# Side-chain requirements for a nanobody against a RelE/ParE family toxin

The site on this type II toxin-antitoxin system RelE/ParE family toxin, from unclassified Aquirufa, posed a mixed chemical problem. Its largely helical surface placed leucine, valine and tyrosine beside asparagine, serine and lysine, so a binder had to cover nonpolar patches without stranding polar groups. All structures and binding effects described here were computed, and however plausible, none was measured.

Target sequence: MTCYKIHSAPLVYAELNGSVLWYNRQAAQLGGHFLKQISNSIGLISQFPHVTYIRYSPQIRCCIISHFPYMIHYQVDEGKQAIYIIAILHMRRKGSER

Starting nanobody: QVQLVESGGGLVQAGGSLRLSCAASGRTLHLHVMGWFRQAPGKEREFVAAIDLSDGSTYYADSVKGRFTISRDNAKNTVYLQMNSLKPEDTAVYYCAANILKIVPTDSGTYAYWGQGTQVTVSS

Predicted starting complex, target first:
Amino acid sequence: MTCYKIHSAPLVYAELNGSVLWYNRQAAQLGGHFLKQISNSIGLISQFPHVTYIRYSPQIRCCIISHFPYMIHYQVDEGKQAIYIIAILHMRRKGSER
Amino acid sequence: QVQLVESGGGLVQAGGSLRLSCAASGRTLHLHVMGWFRQAPGKEREFVAAIDLSDGSTYYADSVKGRFTISRDNAKNTVYLQMNSLKPEDTAVYYCAANILKIVPTDSGTYAYWGQGTQVTVSS
Repeated sequence: MTCYKIHSAPLVYAELNGSVLWYNRQAAQLGGHFLKQISNSIGLISQFPHVTYIRYSPQIRCCIISHFPYMIHYQVDEGKQAIYIIAILHMRRKGSER
Repeated sequence: QVQLVESGGGLVQAGGSLRLSCAASGRTLHLHVMGWFRQAPGKEREFVAAIDLSDGSTYYADSVKGRFTISRDNAKNTVYLQMNSLKPEDTAVYYCAANILKIVPTDSGTYAYWGQGTQVTVSS
């Protein structure tokens, strides 16, 4: 079973840390549940990089996160069998605490 | 997905030693931190130890420093907890936990994956 290598922009993990801590302030263990869904989605796209729709140029795909209003934005490099995570963002940015 | 399986728990006399193991399967190459928590009856789950899988940095609760050592097997995503000088207060179910980020490794609420737990009982 082939899995693509995952690479992430440096700021992605820093902002994700903030979201996890914010969710934990809303309810106990909610940050852990959020991060589990993120991690499971990363696993899915590493195995099936084209399961998602291309959202915009240049060939950026988005994976919607189950149960949370977030999407993973990523690009696929077929030559290197690699996935580059560009951002993990809240689906809507207006007025949110995130 | 990731599954965590603990082993090595059991009954031991005070002053004795045990070695716990946690094997991660289905690993996606992105586990960043693995650690151990424990829970005694009627208490909240508390942090014991963690290791950063990228640089080997280790973290310990004050109650176990000098007695417990966390380590890992470079060939597999397996971590070990060597527990020496065991006390009756160490009696608990020990849980392995893992995450893809290093986020407050002492806070159980920041871990994405959990094992089923293994019982450690220390008799006086």

Numbering runs sequentially along each chain, without an antibody scheme. Mutated residues belong to the binder and their contact partners to the target. Each variant was compared with its parent, the best design up to that point.

## S108G/G109N

In CDR3, Ser108 hydrogen-bonded to target Gln29, and the Gly109 backbone to target Asn24 and Gly32. With both mutated, predicted binding was stronger, and this variant became the parent. Asn109 kept the backbone bonds, packed against Ala28 and Gln29, and bonded to the Gln29 backbone. That may have outweighed the loss of the serine's bond and of binder Gln1's packing on target Asn40, although neither mutation was tested alone.

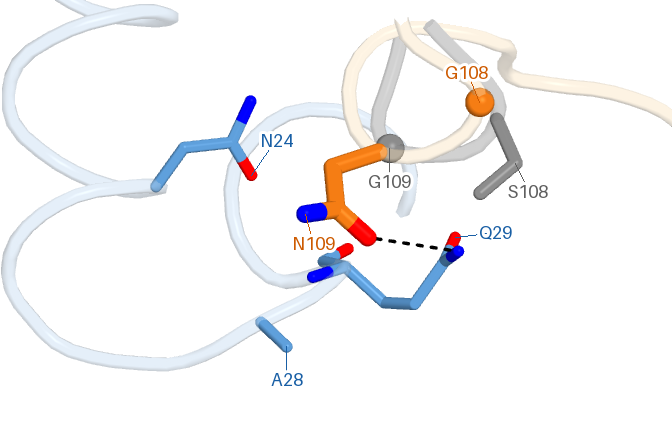
S108G/G109N near target Asn24, Ala28 and Gln29, with old side chains gray, new ones orange and target residues blue. Throughout, dashed lines are the polar contacts of just the one model drawn; the text goes by what most predictions agree on, which may be fewer bonds.

## R27V/H30Y

These CDR1 mutations replaced Arg27, which lay against target Gly43, and His30, which touched target Ile6. The variant ranked far worse and had no reliable pose. Either the shorter valine or the larger tyrosine could have disturbed the fit.

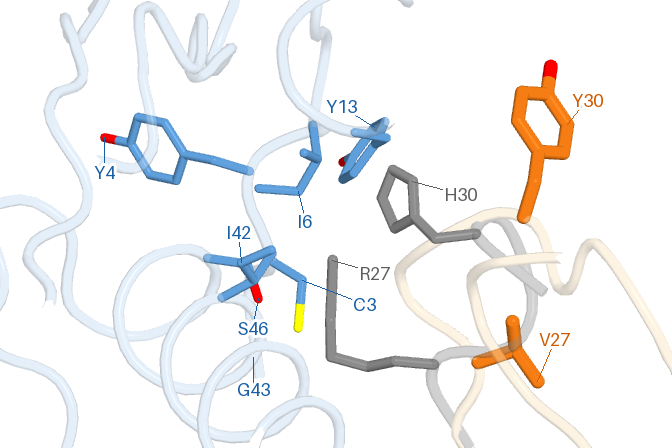
R27V/H30Y with target Ile6, Ile42 and Gly43.

## H32L

His32, also in CDR1, made no lasting contact with the target. Computed binding was essentially unchanged, and the parent was retained. Leu32 likewise stayed clear of the target, although binder His30 gained a hydrogen bond to the target's Ser39 backbone.

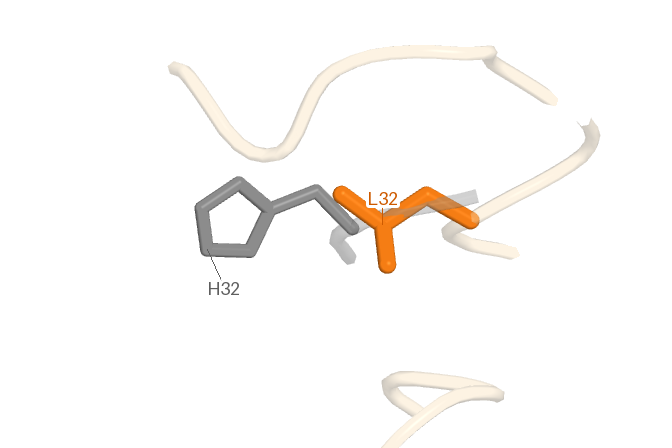
H32L, with no target residue close enough to be drawn.

## T110Y/Y111Q

In CDR3, Thr110 rested on target Val20, while Tyr111 only grazed Gly32. The modelled interaction became much weaker, and its geometry was uncertain. Crowding at 110 and loss of the ring at 111 were both possible causes.

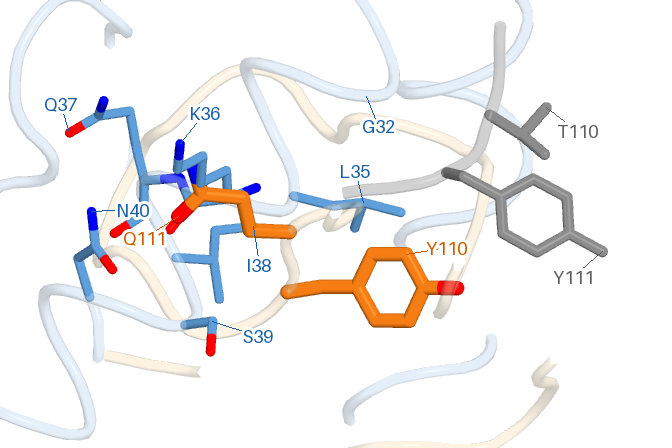
T110Y/Y111Q laid onto the parent's pose, with target Gly32, Leu35 and Lys36.

## Y111M/Y113D

Here the marginal Tyr111 was mutated together with Tyr113, which packed against target Lys36 and Ser39 and hydrogen-bonded to the latter. Computed binding went down sharply, leaving no dependable pose. Aspartate might have paired with Lys36, but any such benefit apparently failed to offset the removal of two aromatic rings.

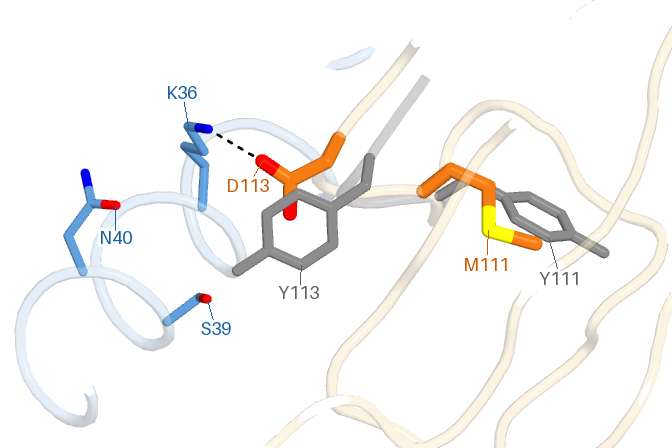
Y111M/Y113D with target Lys36, Ser39 and Asn40.

## A112L

The methyl group of Ala112 sat against target Leu35 and Lys36. With leucine in its place, the design ranked far lower and could not be docked with confidence. The loop probably lay too close to the helix to admit a larger group, even a nonpolar one.

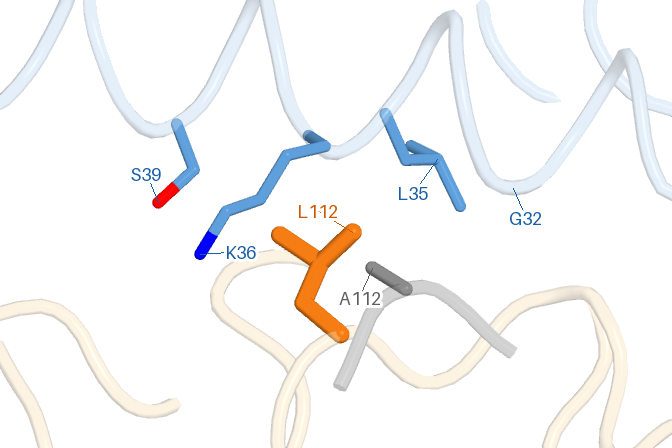
A112L with target Gly32, Leu35, Lys36 and Ser39.

## L101S

Leu101 in CDR3 occupied a hydrophobic patch formed by target Tyr13, Leu16 and Leu35. Predicted binding was much weaker with serine, and no convincing complex emerged. A short, polar side chain presumably left the patch uncovered.

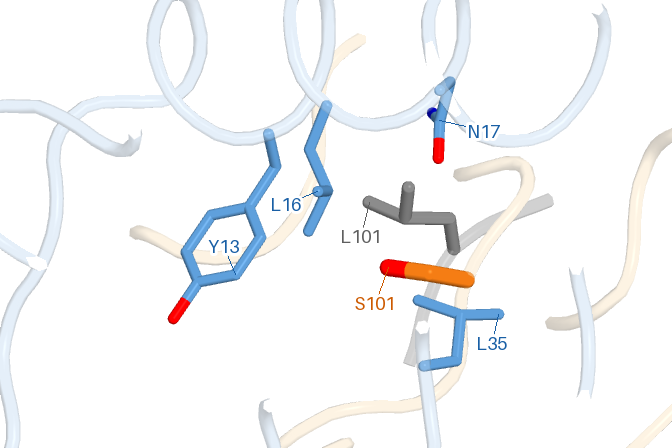
L101S with target Tyr13, Leu16, Asn17 and Leu35.

## L101M/Y111R

Methionine replaced the leucine on that patch, and arginine the tyrosine at the edge of target Gly32. This variant ranked far worse, with no trustworthy pose. Methionine preserved nonpolar character but not branching, while arginine introduced a charge; their effects could not be separated.

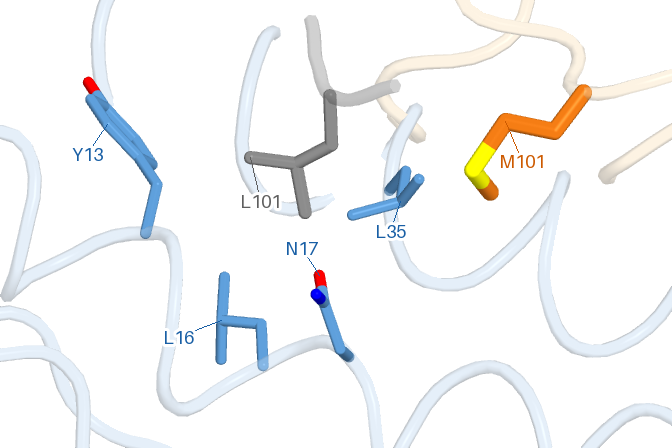
L101M, from L101M/Y111R laid onto the parent's pose, with target Tyr13, Leu16, Asn17 and Leu35.

## H30V

This mutation removed the imidazole that touched target Ile6. The design ranked about the same, so the parent stayed. Val30 merely brushed target Ser39, suggesting that the Ile6 contact had contributed little.

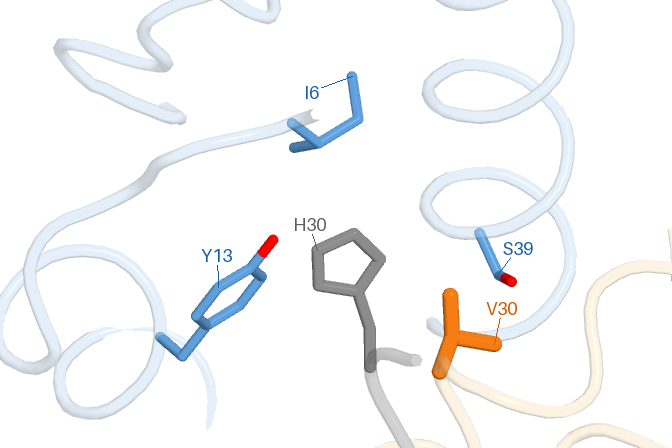
H30V with target Ile6, Tyr13 and Ser39.

## I100L/N109F

Ile100 in CDR3 packed against target Leu35 and Ser39, and Asn109 contacted Asn24, Ala28, Gln29 and Gly32. Mutating both made the modelled interaction far weaker and the pose unreliable. Phenylalanine has no side-chain hydrogen-bonding group, and leucine branches differently from isoleucine, so either could have contributed.

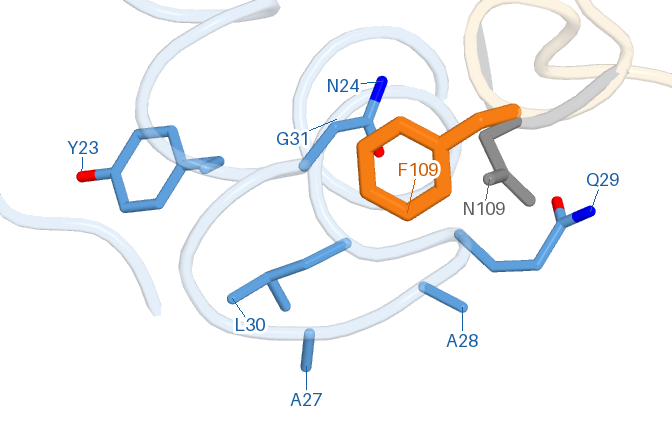
N109F, from I100L/N109F laid onto the parent's pose, with target Asn24, Ala28 and Gln29.

## R27M/G108L

Arg27 lay on target Gly43, whereas Gly108 scarcely reached Gln29. Computed binding went down steeply, and no pose was well supported. Loss of the arginine's polar head or of the glycine's backbone freedom may have been responsible.

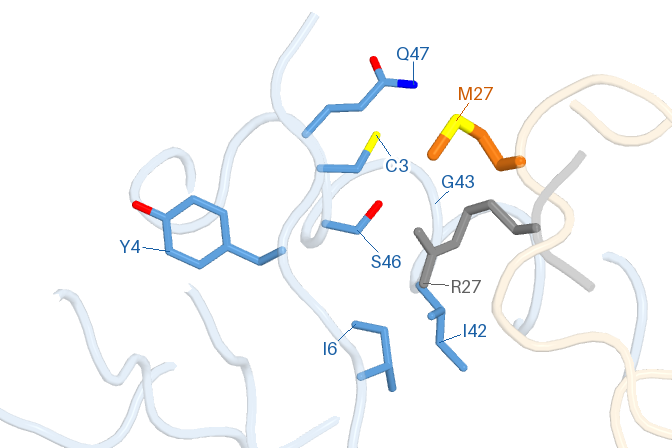
R27M, from R27M/G108L, with target Ile42, Gly43 and Gln47.

## I100V/A112E

Both original residues touched target Leu35, with Ile100 also meeting Ser39 and Ala112 meeting Lys36. The variant ranked far lower and lacked a credible pose. As A112L had suggested, glutamate may have been too large, despite the nearby positive charge. The cost of shortening Ile100 remained unknown.

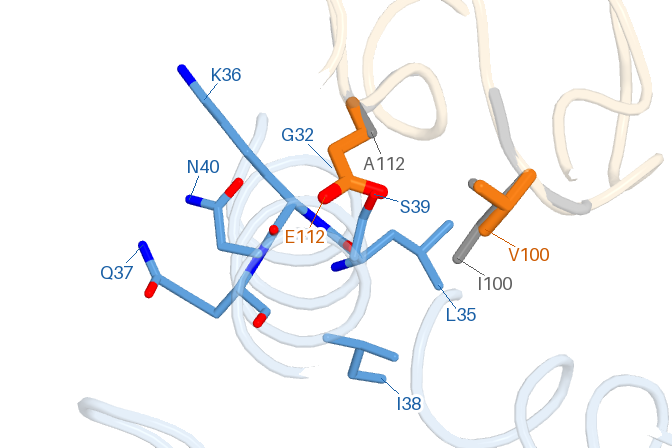
I100V/A112E laid onto the parent's pose, with target Leu35, Lys36 and Ser39.

## Y111Q

Tyr111, with its glancing contact to target Gly32, was next mutated alone. Predicted binding was far weaker, and the pose was uncertain. So slight a contact did not explain this; the ring may instead have supported the CDR3 conformation. Its loss could have been enough to account for all three earlier double mutants involving this position.

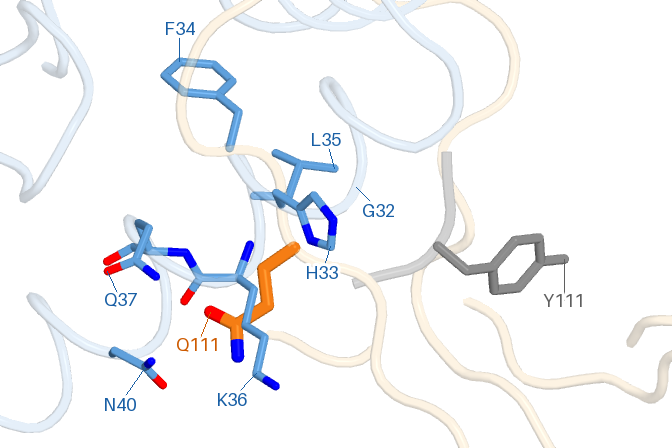
Y111Q laid onto the parent's pose, with target Gly32, His33, Leu35 and Lys36.

## N109T

Asn109 held backbone bonds to target Asn24 and Gly32, packed on Ala28 and Gln29, and bonded to the Gln29 backbone. With threonine, the design ranked far worse, although it still adopted a defined pose. Thr109 kept its backbone bonds and Gln29 packing and added a bond to Asn24, but lost the Ala28 contact and the Gln29 backbone bond. Its β-branched side chain may also have strained a backbone shape accessible to glycine and asparagine.

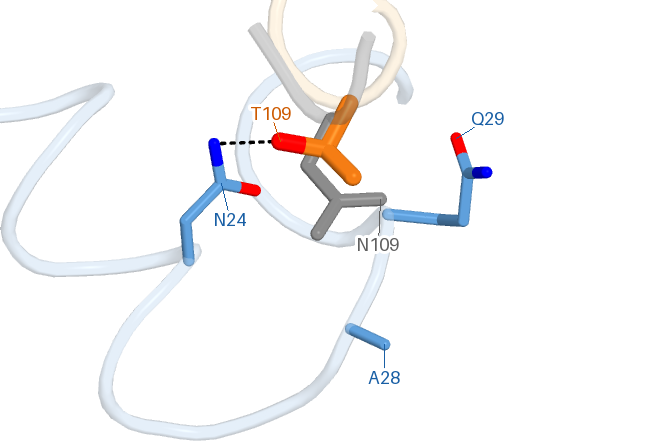
N109T with target Asn24, Ala28 and Gln29.

## A112F

Phenylalanine replaced the alanine lying against target Leu35 and Lys36. The modelled interaction became much weaker, with no reliable placement of the binder. Together with the leucine and glutamate variants, this pointed to a size limit at 112.

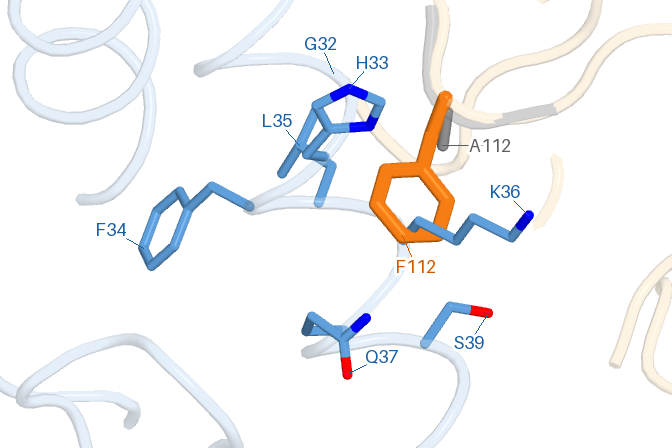
A112F laid onto the parent's pose, with target Gly32, Leu35, Lys36 and Ser39.

## H30Y/I100F

Larger aromatic rings replaced His30, beside target Ile6, and Ile100, on target Leu35 and Ser39. Computed binding went down markedly, and the complex was poorly defined. Crowding was a plausible cause, but neither mutation was examined separately.

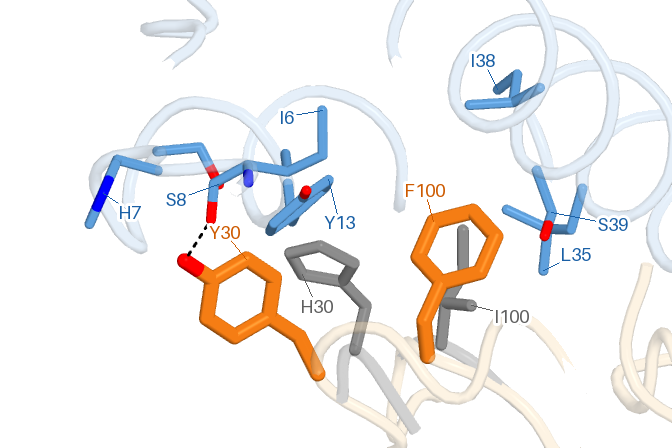
H30Y/I100F with target Ile6, Tyr13, Leu35 and Ser39.

## I103Q/P105V

In CDR3, Ile103 packed against target Asn17, Val20 and Leu21, while Pro105 had no persistent contact. The variant ranked higher and became the parent. Gln103 gave up Val20 and Leu21 but both packed against and hydrogen-bonded to Asn17; Val105 stayed off the target. Elsewhere, binder Arg27 reached target Leu44, binder His30 met Ile42 and bonded to the Ser39 backbone, and binder Asn109 left Ala28. Amide pairing may have helped, as may a loop relaxed by removing proline.

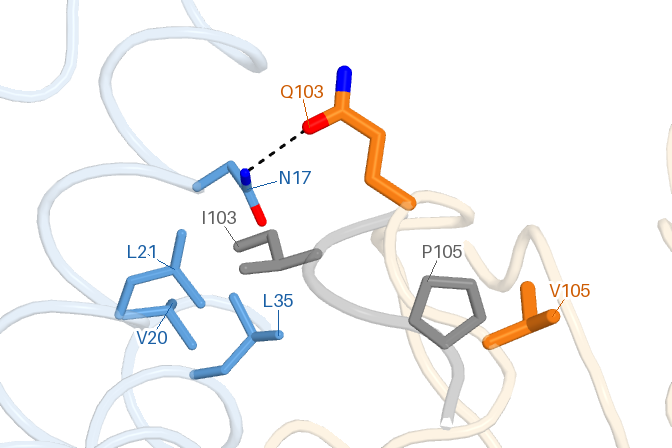
I103Q/P105V with target Asn17, Val20, Leu21 and Leu35.

## H32L on the I103Q/P105V parent

In this parent, His32 packed against target Tyr13. With leucine there, predicted binding was stronger, and the mutation was kept. Leu32 made no stable target contact, so direct contacts did not explain the gain. Since the same mutation had been neutral earlier, its effect appeared to depend on the altered CDR3.

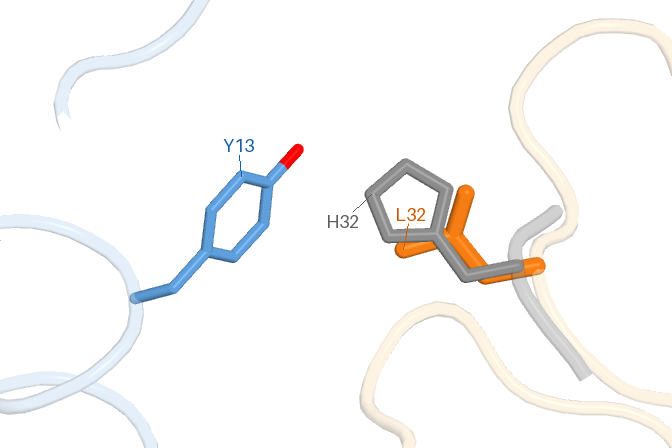
H32L with target Tyr13.

## The final design

The last variant, H32L/I103Q/P105V/S108G/G109N relative to the start, was the best overall. It ranked far better than the starting nanobody and had a confidently predicted interface.

Final sequence: QVQLVESGGGLVQAGGSLRLSCAASGRTLHLLVMGWFRQAPGKEREFVAAIDLSDGSTYYADSVKGRFTISRDNAKNTVYLQMNSLKPEDTAVYYCAANILKQVVTDGNTYAYWGQGTQVTVSS

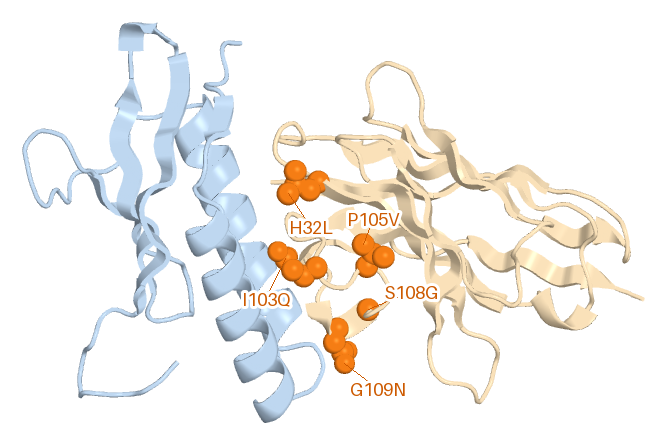
The final complex, with the target pale blue, the binder pale orange and side chains that differ from the start as orange spheres.

## What the predictions favored at this site

The predictions favored a closely fitted CDR3 with a nonpolar center. Binder Leu101 covered target Tyr13, Leu16 and Leu35, Ile100 lay on Leu35 and Ser39, and position 112 needed a side chain as small as alanine. Tyr111 was important despite its minimal contact. Ile100, Thr110 (on target Val20) and Tyr113 (packing on target Lys36 and bonding to Ser39 and Asn40) were sensible to retain, though each was mutated only in combination.

Around that center, the better designs carried amides: Gln103 against target Asn17, and Asn109 against Gln29, with its backbone bonded to Asn24 and Gly32. Their final contacts were packing rather than side-chain hydrogen bonds, so fit may have mattered as much as polarity. In CDR1, Arg27 bonded to target Gln47 and His30 to Ser39, although position 30 had tolerated valine. Leucine at 32 helped only after I103Q/P105V.

The clearest things to avoid were bulk at 112, a small polar residue at 101, threonine at 109 and loss of the ring at 111. Neither variant that placed an acid near target Lys36 was favored.